# Designing a nanobody against the bleomycin resistance protein

The target is a bacterial bleomycin resistance protein: MNASRMNPILPVSDLPHVVAVLTSILGRRATFVDGERWAQFDLGGGRLALAAGGAAEDGPALAVKVSRLDATVARLRADGYRVGDTGRGPHERSATVTVDGATGWSVVLYEPLEP

The starting nanobody, numbered sequentially like the target: EVQLVESGGGLVQAGDSLRLSCTASGRLSSSYAMAWFRQAPGKEREFVSVIEWSSGPPDYADSVRGRFSISADSAKNTVYLQMNSLKPEDTAVYYCAVGEDFSFFGGYLPGDDFHWGQGTQVTVSS

In silico complex, binder last:
Amino acid sequence: MNASRMNPILPVSDLPHVVAVLTSILGRRATFVDGERWAQFDLGGGRLALAAGGAAEDGPALAVKVSRLDATVARLRADGYRVGDTGRGPHERSATVTVDGATGWSVVLYEPLEP
Amino acid sequence: EVQLVESGGGLVQAGDSLRLSCTASGRLSSSYAMAWFRQAPGKEREFVSVIEWSSGPPDYADSVRGRFSISADSAKNTVYLQMNSLKPEDTAVYYCAVGEDFSFFGGYLPGDDFHWGQGTQVTVSS
């Protein structure tokens, strides 16, 4: 299988507050923050991201790192699953898979850009 | 095993410039990224800047965009952080990090695969 990482991303409205709550629950500080728009915790090999502001507009997601994005997207579409257009950010390519439209969360497949 | 050595920190006045460097010892893959983070006393460690050796433009935290620039010399396995127009709120220990797993959403999410340096102190007096 070409997947190597899963990263839940939870939207938040008040990032400093949620970081403080999670710090208390987990007994450890965030691995890092980026302003009041993003924070990350790492525990036991798991990674959790908190997104606020513009990044929160994408809603809850499970980001899955894959090594062969185009092949994965093609396979999912051939199997009848809905996969959105492949997008390109500054450091990665990605595609969103609709898993359960009723609950409003998605899977985001991503592949780092090649040199 | 990769080891990171940061240097260039110091005490400066507001408005001054400093240049930090971080040298990685050992072999790094062509797809690694190097990043700078910082932590002031009593605050969370925060993202500053990242550069991916293989491709992609560098990226910056909003608080430093336009004042800081990151660059790399791949022949020396060294990344630099040029810090201009320094402010007292830039006072922190600055950490270098390197890793092969480059995350999405701006490419500044080091994971368990990243190695961290020991840090270098930057103090900006008013």
């Amino acid at each position: 299988m070409n997947a190597s990482r899963m990263n839940p991303i939870l939207p938040v409205s008040d990032l400093p507050h949620v970081v403080a709550v999670l710090t208390s629950i987990l007994g450890r500080r965030a691995t890092f923050v980026d302003g009041e728009r993003w924070a990350q915790f790492d525990l036991g090999g798991g990674r959790l991201a908190l997104a606020a502001g513009g990044a929160a507009e994408d809603g809850p997601a499970l980001a899955v790192k894959v090594s062969r994005l185009d092949a994965t997207v093609a396979r999912l579409r051939a199997d009848g699953y809905r996969v959105g257009d492949t997008g390109r950010g500054p450091h990665e390519r990605s595609a969103t898979v609709t898993v359960d439209g009723a609950t409003g969360w998605s899977v985001v497949l991503y592949e780092p850009l090649e040199p | 095993e990769v080891q990171l050595v940061e240097s260039g920190g110091g005490l400066v006045q507001a408005g001054d410039s400093l240049r930090l460097s971080c040298t990685a010892s050992g072999r790094l893959s062509s797809s690694y990224a190097m990043a700078w983070f910082r932590q002031a006393p009593g605050k969370e460690r925060e993202f500053v800047s990242v550069i991916e050796w293989s491709s992609g433009p560098p990226d910056y935290a909003d608080s430093v965009r336009g004042r800081f620039s990151i660059s790399a010399d791949s022949a020396k396995n060294t990344v630099y952080l040029q810090m201009n127009s320094l402010k007292p709120e830039d006072t922190a220990v600055y950490y270098c990090a390197v890793g092969e797993d480059f995350s999405f959403f701006g490419g500044y999410l080091p994971g368990d695969d990243f190695h961290w340096g020991q840090g270098t102190q930057v103090t900006v007096s008013s």

All structures and binding outcomes here are a model's predictions, and none was measured in an experiment.

## 1. Two hydrophobic residues and a glycine

The CDR3 variant F104->Y/L109->V/G111->E was a poorer predicted binder than the start. F104 had rested against target I9, A63, E92 and Y110, L109 against target F32 and Q40, and G111 had grazed target R5 and R47. The model could not place the variant reliably, so no single change could be blamed.

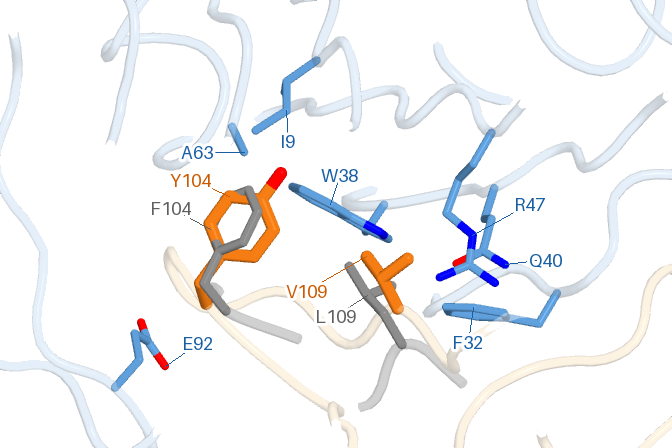
F104->Y and L109->V near target I9, F32, Q40 and E92, with old side chains in gray, new ones in orange and target residues in blue. These views use one predicted model apiece and draw its polar contacts as dashes; the discussion ignores those that don't recur across predictions.

## 2. Larger residues in CDR2 and CDR3

S55->E/G107->Y/G111->K was predicted to be very damaging and gave no dependable pose. S55 had only brushed the target's C-terminal tail, G111 was similarly peripheral, and G107 had no stable contact. Glycine permits tight turns, so replacing two may have disturbed CDR3's shape.

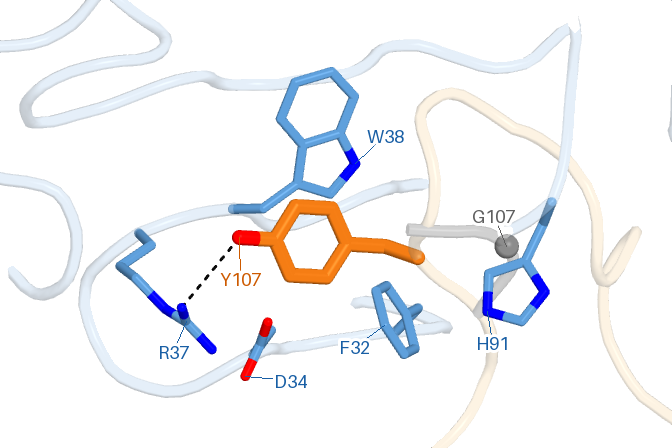
G107->Y with target F32, D34, R37, W38 and H91.

## 3. Two hydroxyls in CDR3

With F102->Y/G107->S, the nanobody was much less likely to bind, by the model. F102 had lightly touched target K65, H91, Y110 and P112. No reliable pose emerged to explain the loss, though this variant shared the removal of G107 with the previous one.

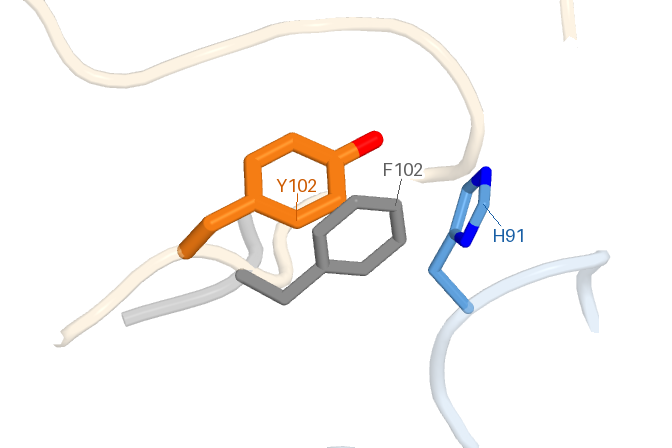
F102->Y beside target H91.

## 4. Three conservative changes

D59->Q/D101->E/F105->Y was computed to be strongly unfavorable. In CDR3, D101 had formed salt bridges with target R5 and K65, and F105 had leaned on target I9 and W38; CDR2's D59 had skimmed target H91. A longer acid or an added hydroxyl might fit poorly, but the pose was too uncertain to tell. The starting design stayed in place.

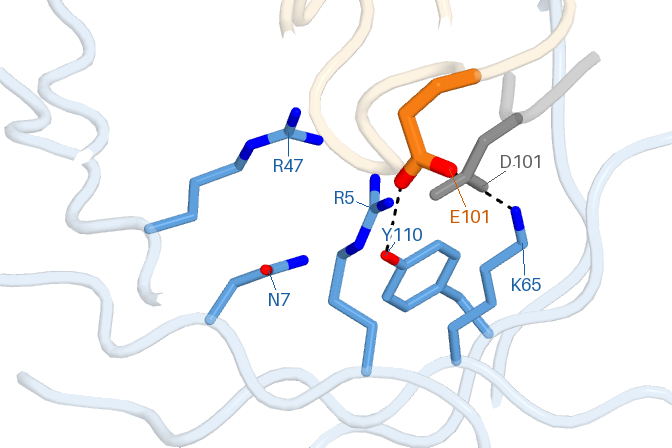
D101->E among target R5, N7, R47, K65 and Y110.

## 5. Serine at position 109

L109->S was predicted to be tolerated, leaving the design about level with the start. Leucine's packing against target F32 and Q40 gave way to a hydrogen bond with that glutamine. Elsewhere, gains included a hydrogen bond from binder E52 to target H91, while binder F47 lost target F32 and binder D62 lost its salt bridge to target R37. The leucine appeared dispensable, but the change was not kept.

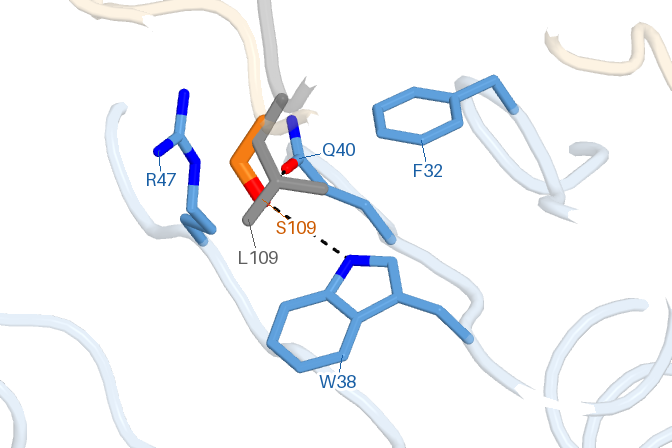
L109->S with target F32, W38, Q40 and R47.

## 6. Exchanging aromatics in CDR3

F104->Y/Y108->F was predicted to be advantageous and became the best design so far. Y104 left the phenylalanine's old site around target I9 to lie against target P90, with a backbone hydrogen bond to target E92. F108 still met target F32 and added a backbone hydrogen bond to target Q40.

Binder E100 also gained a salt bridge to target K65, while binder D101 lost its bridge to target R5. The loop seemed to have reseated itself, and this variant alone could not divide the credit.

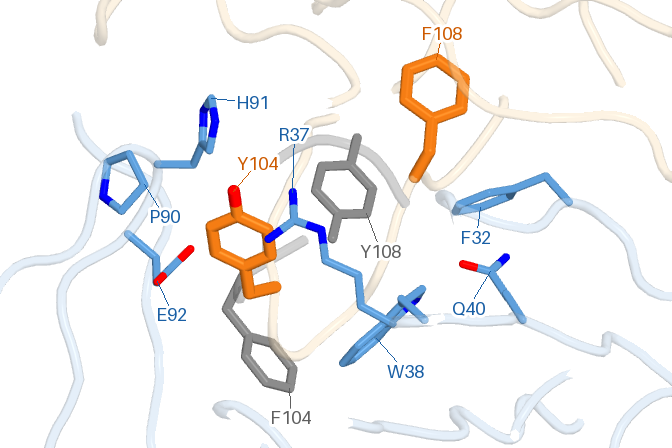
F104->Y and Y108->F with target F32, Q40, P90, H91 and E92.

## 7. Isoleucine at position 100

E100->I made a poorer predicted binder than variant 6. The glutamate's salt bridge to target K65 disappeared, and isoleucine found no lasting contact. Neighboring D101 regained its bridge to target R5, apparently without making up the loss. This basic patch probably suits an acid at binder position 100.

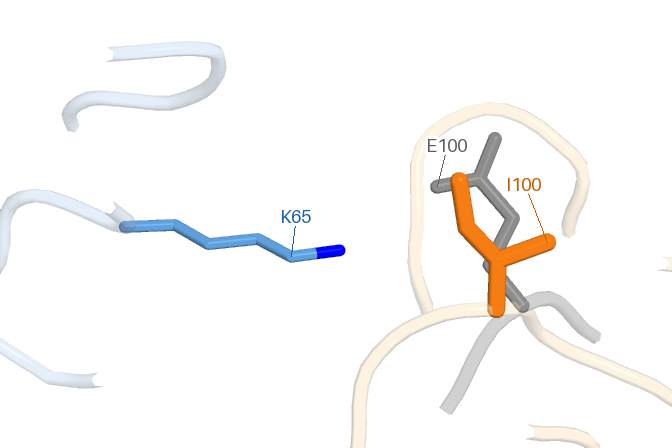
E100->I beside target K65.

## 8. One larger and two smaller side chains

The CDR3 variant F102->W/L109->G/P110->A was more likely to bind, by the model, and replaced variant 6 as the best design so far. Where F102 had rested on target H91 alone, the broader tryptophan reached target F32 too. G109 traded leucine's packing on target R47 for a backbone hydrogen bond, while A110, like the proline, made only glancing contact.

Binder E52 also gained a hydrogen bond to target H91, and binder F114 met target T31. Wider aromatic contact and a more pliable backbone may both have helped.

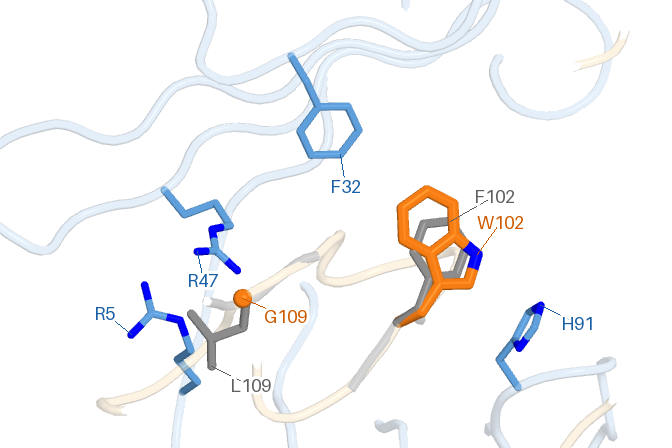
F102->W and L109->G with target R5, F32, R47 and H91.

## 9. Isoleucine, proline and glycine

E52->I/Y104->P/F105->G was predicted to be severely damaging. F105 had by now settled against target I9, E92, S94, V108 and Y110, a broad surface that glycine cannot cover. P104 lost tyrosine's contacts with target P90 and E92, and I52 touched target H91 without glutamate's hydrogen bond. The nanobody shifted position, plausibly because two aromatic anchors had gone at once.

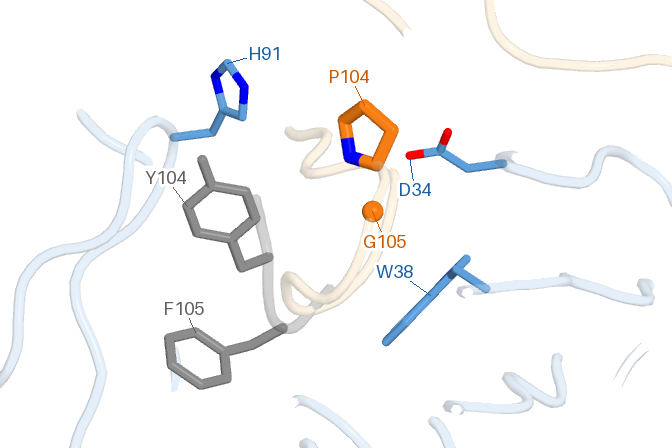
F105->G and Y104->P near target D34, W38 and H91, with the earlier binder overlaid on the variant's pose.

## 10. Phenylalanine and arginine in CDR3

D101->F/S103->R produced a far poorer predicted binder. F101 gave up aspartate's salt bridge to target K65 and its contact with target P112. S103 had sat against target Y110, but in the variant's altered pose the arginine lay near target R37, a like charge. Removing an acid and adding a base probably both clashed with this arginine- and lysine-bearing face.

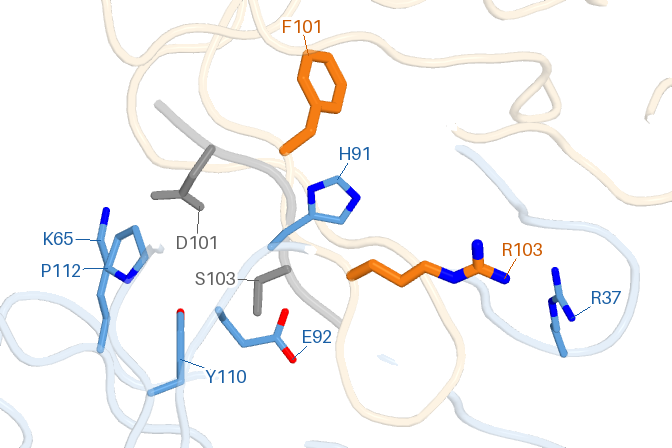
S103->R and D101->F with target R37, K65, H91, Y110 and P112.

## 11. Tyrosine at position 108

F108->Y, a return to the starting residue, was computed to be highly unfavorable. Phenylalanine had packed against target F32, with backbone hydrogen bonds to target Q40 and R47. The pose moved, putting tyrosine on the target I9, V108 and Y110 patch that binder F105 had occupied. Binder F47 and W102 lost target F32 as well.

Since only a hydroxyl was added, this version of the loop appeared to need a plain, nonpolar ring here.

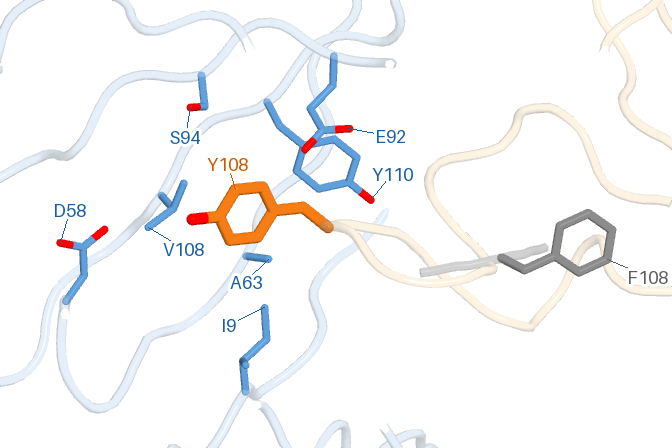
F108->Y near target I9, A63, V108 and Y110, with the earlier binder overlaid on the variant's pose.

## 12. Methionine, tyrosine and leucine

E52->M/F108->Y/A110->L left the nanobody less likely to bind than variant 8, by the model. M52 lost the hydrogen bond to target H91, and Y108 again left target F32, this time for target D34, W38 and A55. L110 reached target N7, while binder F105 lost its backbone hydrogen bond to that residue. The contacts did not show why the setback was smaller than with F108->Y alone.

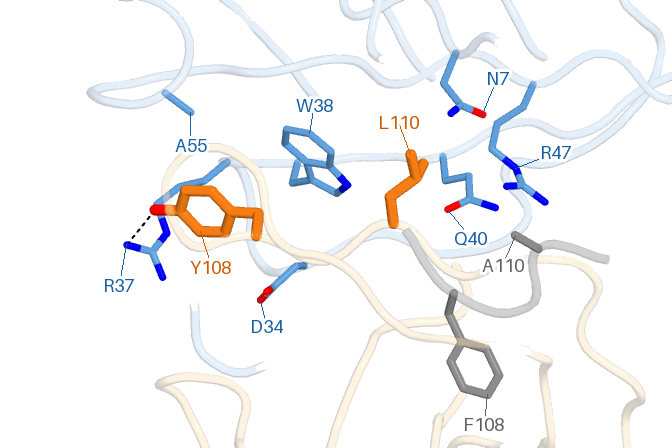
F108->Y and A110->L near target N7, D34, W38 and A55, with the earlier binder overlaid on the variant's pose.

## 13. Leucine in CDR2, tryptophan in CDR3

For D59->L/F105->W, the prediction was strongly unfavorable. L59 exchanged a hydrogen bond to target H91 for packing on target F32. W105 kept most of phenylalanine's partners and added target A63, but binder W102 lost target H91 and binder S103 lost target Y110. Either the missing polar contact or crowding by the larger ring could have been responsible.

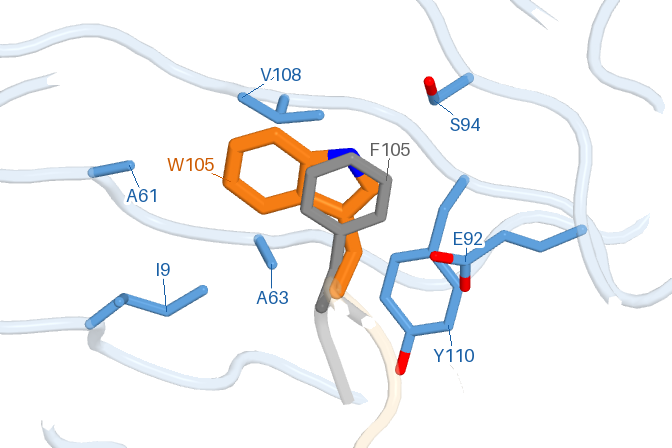
F105->W against target I9, A63, E92, S94, V108 and Y110.

## 14. Methionine at position 54

S54->M in CDR2 was a better predicted binder and became the best design so far. Serine had touched P115 at the target's C-terminus, whereas methionine made no persistent contact with the target. The contacts therefore did not explain the gain.

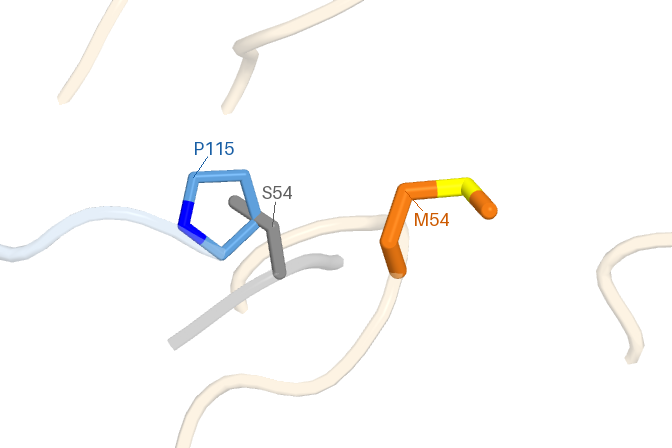
S54->M with target P115.

## 15. Glutamine in CDR2, leucine in CDR3

Compared with variant 14, V50->Q/Y104->L was much less likely to bind, by the model. Position 50 only grazed target H91 with either residue. L104 touched target E92 but lost tyrosine's backbone hydrogen bond there and its packing on target P90 and H91. Binder E100 also lost a salt bridge to target R5, and binder F108 a backbone hydrogen bond to target R47. A flat ring may suit this target loop better, though Q50 could have contributed.

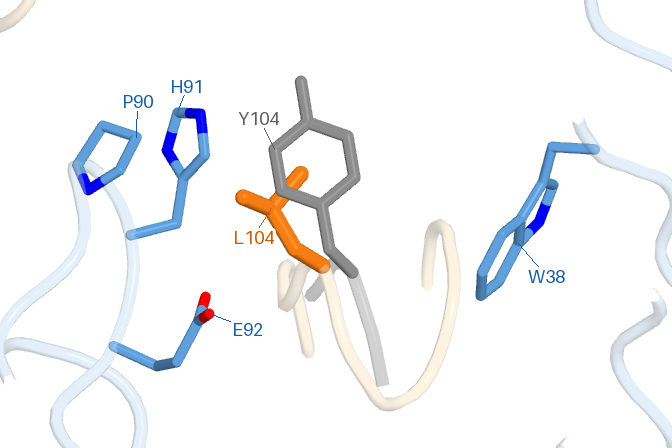
Y104->L with target W38, P90, H91 and E92.

## 16. An amide and a methyl group

E100->Q/G107->A was predicted to be very damaging. Neutral glutamine lost the salt bridges to target R5 and K65. G107 had only brushed target W38 and Q40, whereas alanine packed on target F32 and made backbone hydrogen bonds to target Q40 and R47. Those gains did not rescue the variant, and the lost charge was a plausible cause, as with E100->I.

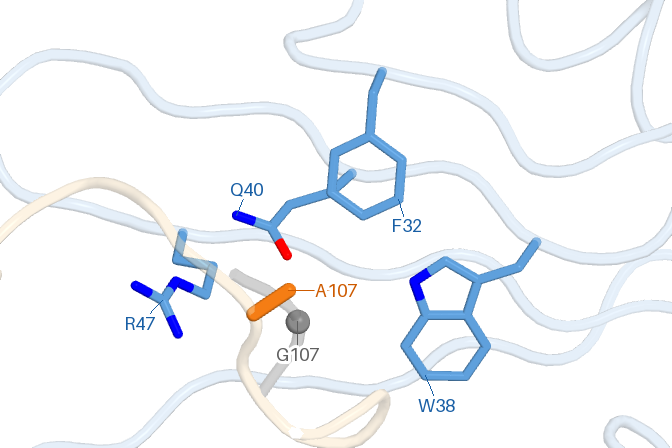
G107->A with target F32, W38, Q40 and R47.

## What this target wants from a binder

Variant 14 was the best design overall, a far better predicted binder than the start, with a confidently modelled interface. It carried S54->M/F102->W/F104->Y/Y108->F/L109->G/P110->A.

Its sequence: EVQLVESGGGLVQAGDSLRLSCTASGRLSSSYAMAWFRQAPGKEREFVSVIEWMSGPPDYADSVRGRFSISADSAKNTVYLQMNSLKPEDTAVYYCAVGEDWSYFGGFGAGDDFHWGQGTQVTVSS

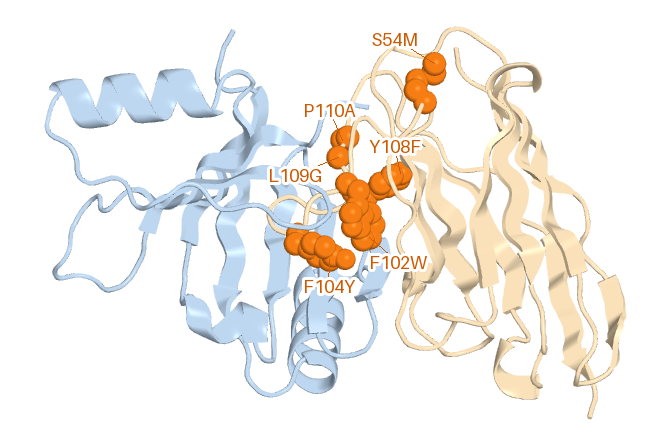
The final complex, with the target in pale blue, the binder in pale orange and side chains that differ from the start as orange spheres.

The predictions favor four aromatics in CDR3: W102 against target F32 and H91, Y104 on target P90 and H91, F105 on the strand surface around target I9, V108 and Y110, and F108 on target F32. Of these, only the phenylalanine at 108 was tested by a single change.

They also favor acids at binder positions 100 and 101, facing target R5 and K65, and hydrogen-bonding side chains at 52 and 59, facing target H91. Small residues at 106 to 110, apart from F108, accompanied backbone hydrogen bonds to target R5, Q40 and R47. M54 was favored for no evident reason. The framework, never varied, held the target's F32 to D34 strand through F37, R45 and F47, while binder E44 paired with target R29.

The predictions argue most directly against tyrosine at binder position 108 and against removing the acid at 100. Replacing G107 or F105, putting a nonaromatic residue at 104 or adding positive charge to CDR3 also fared poorly, though always alongside other changes.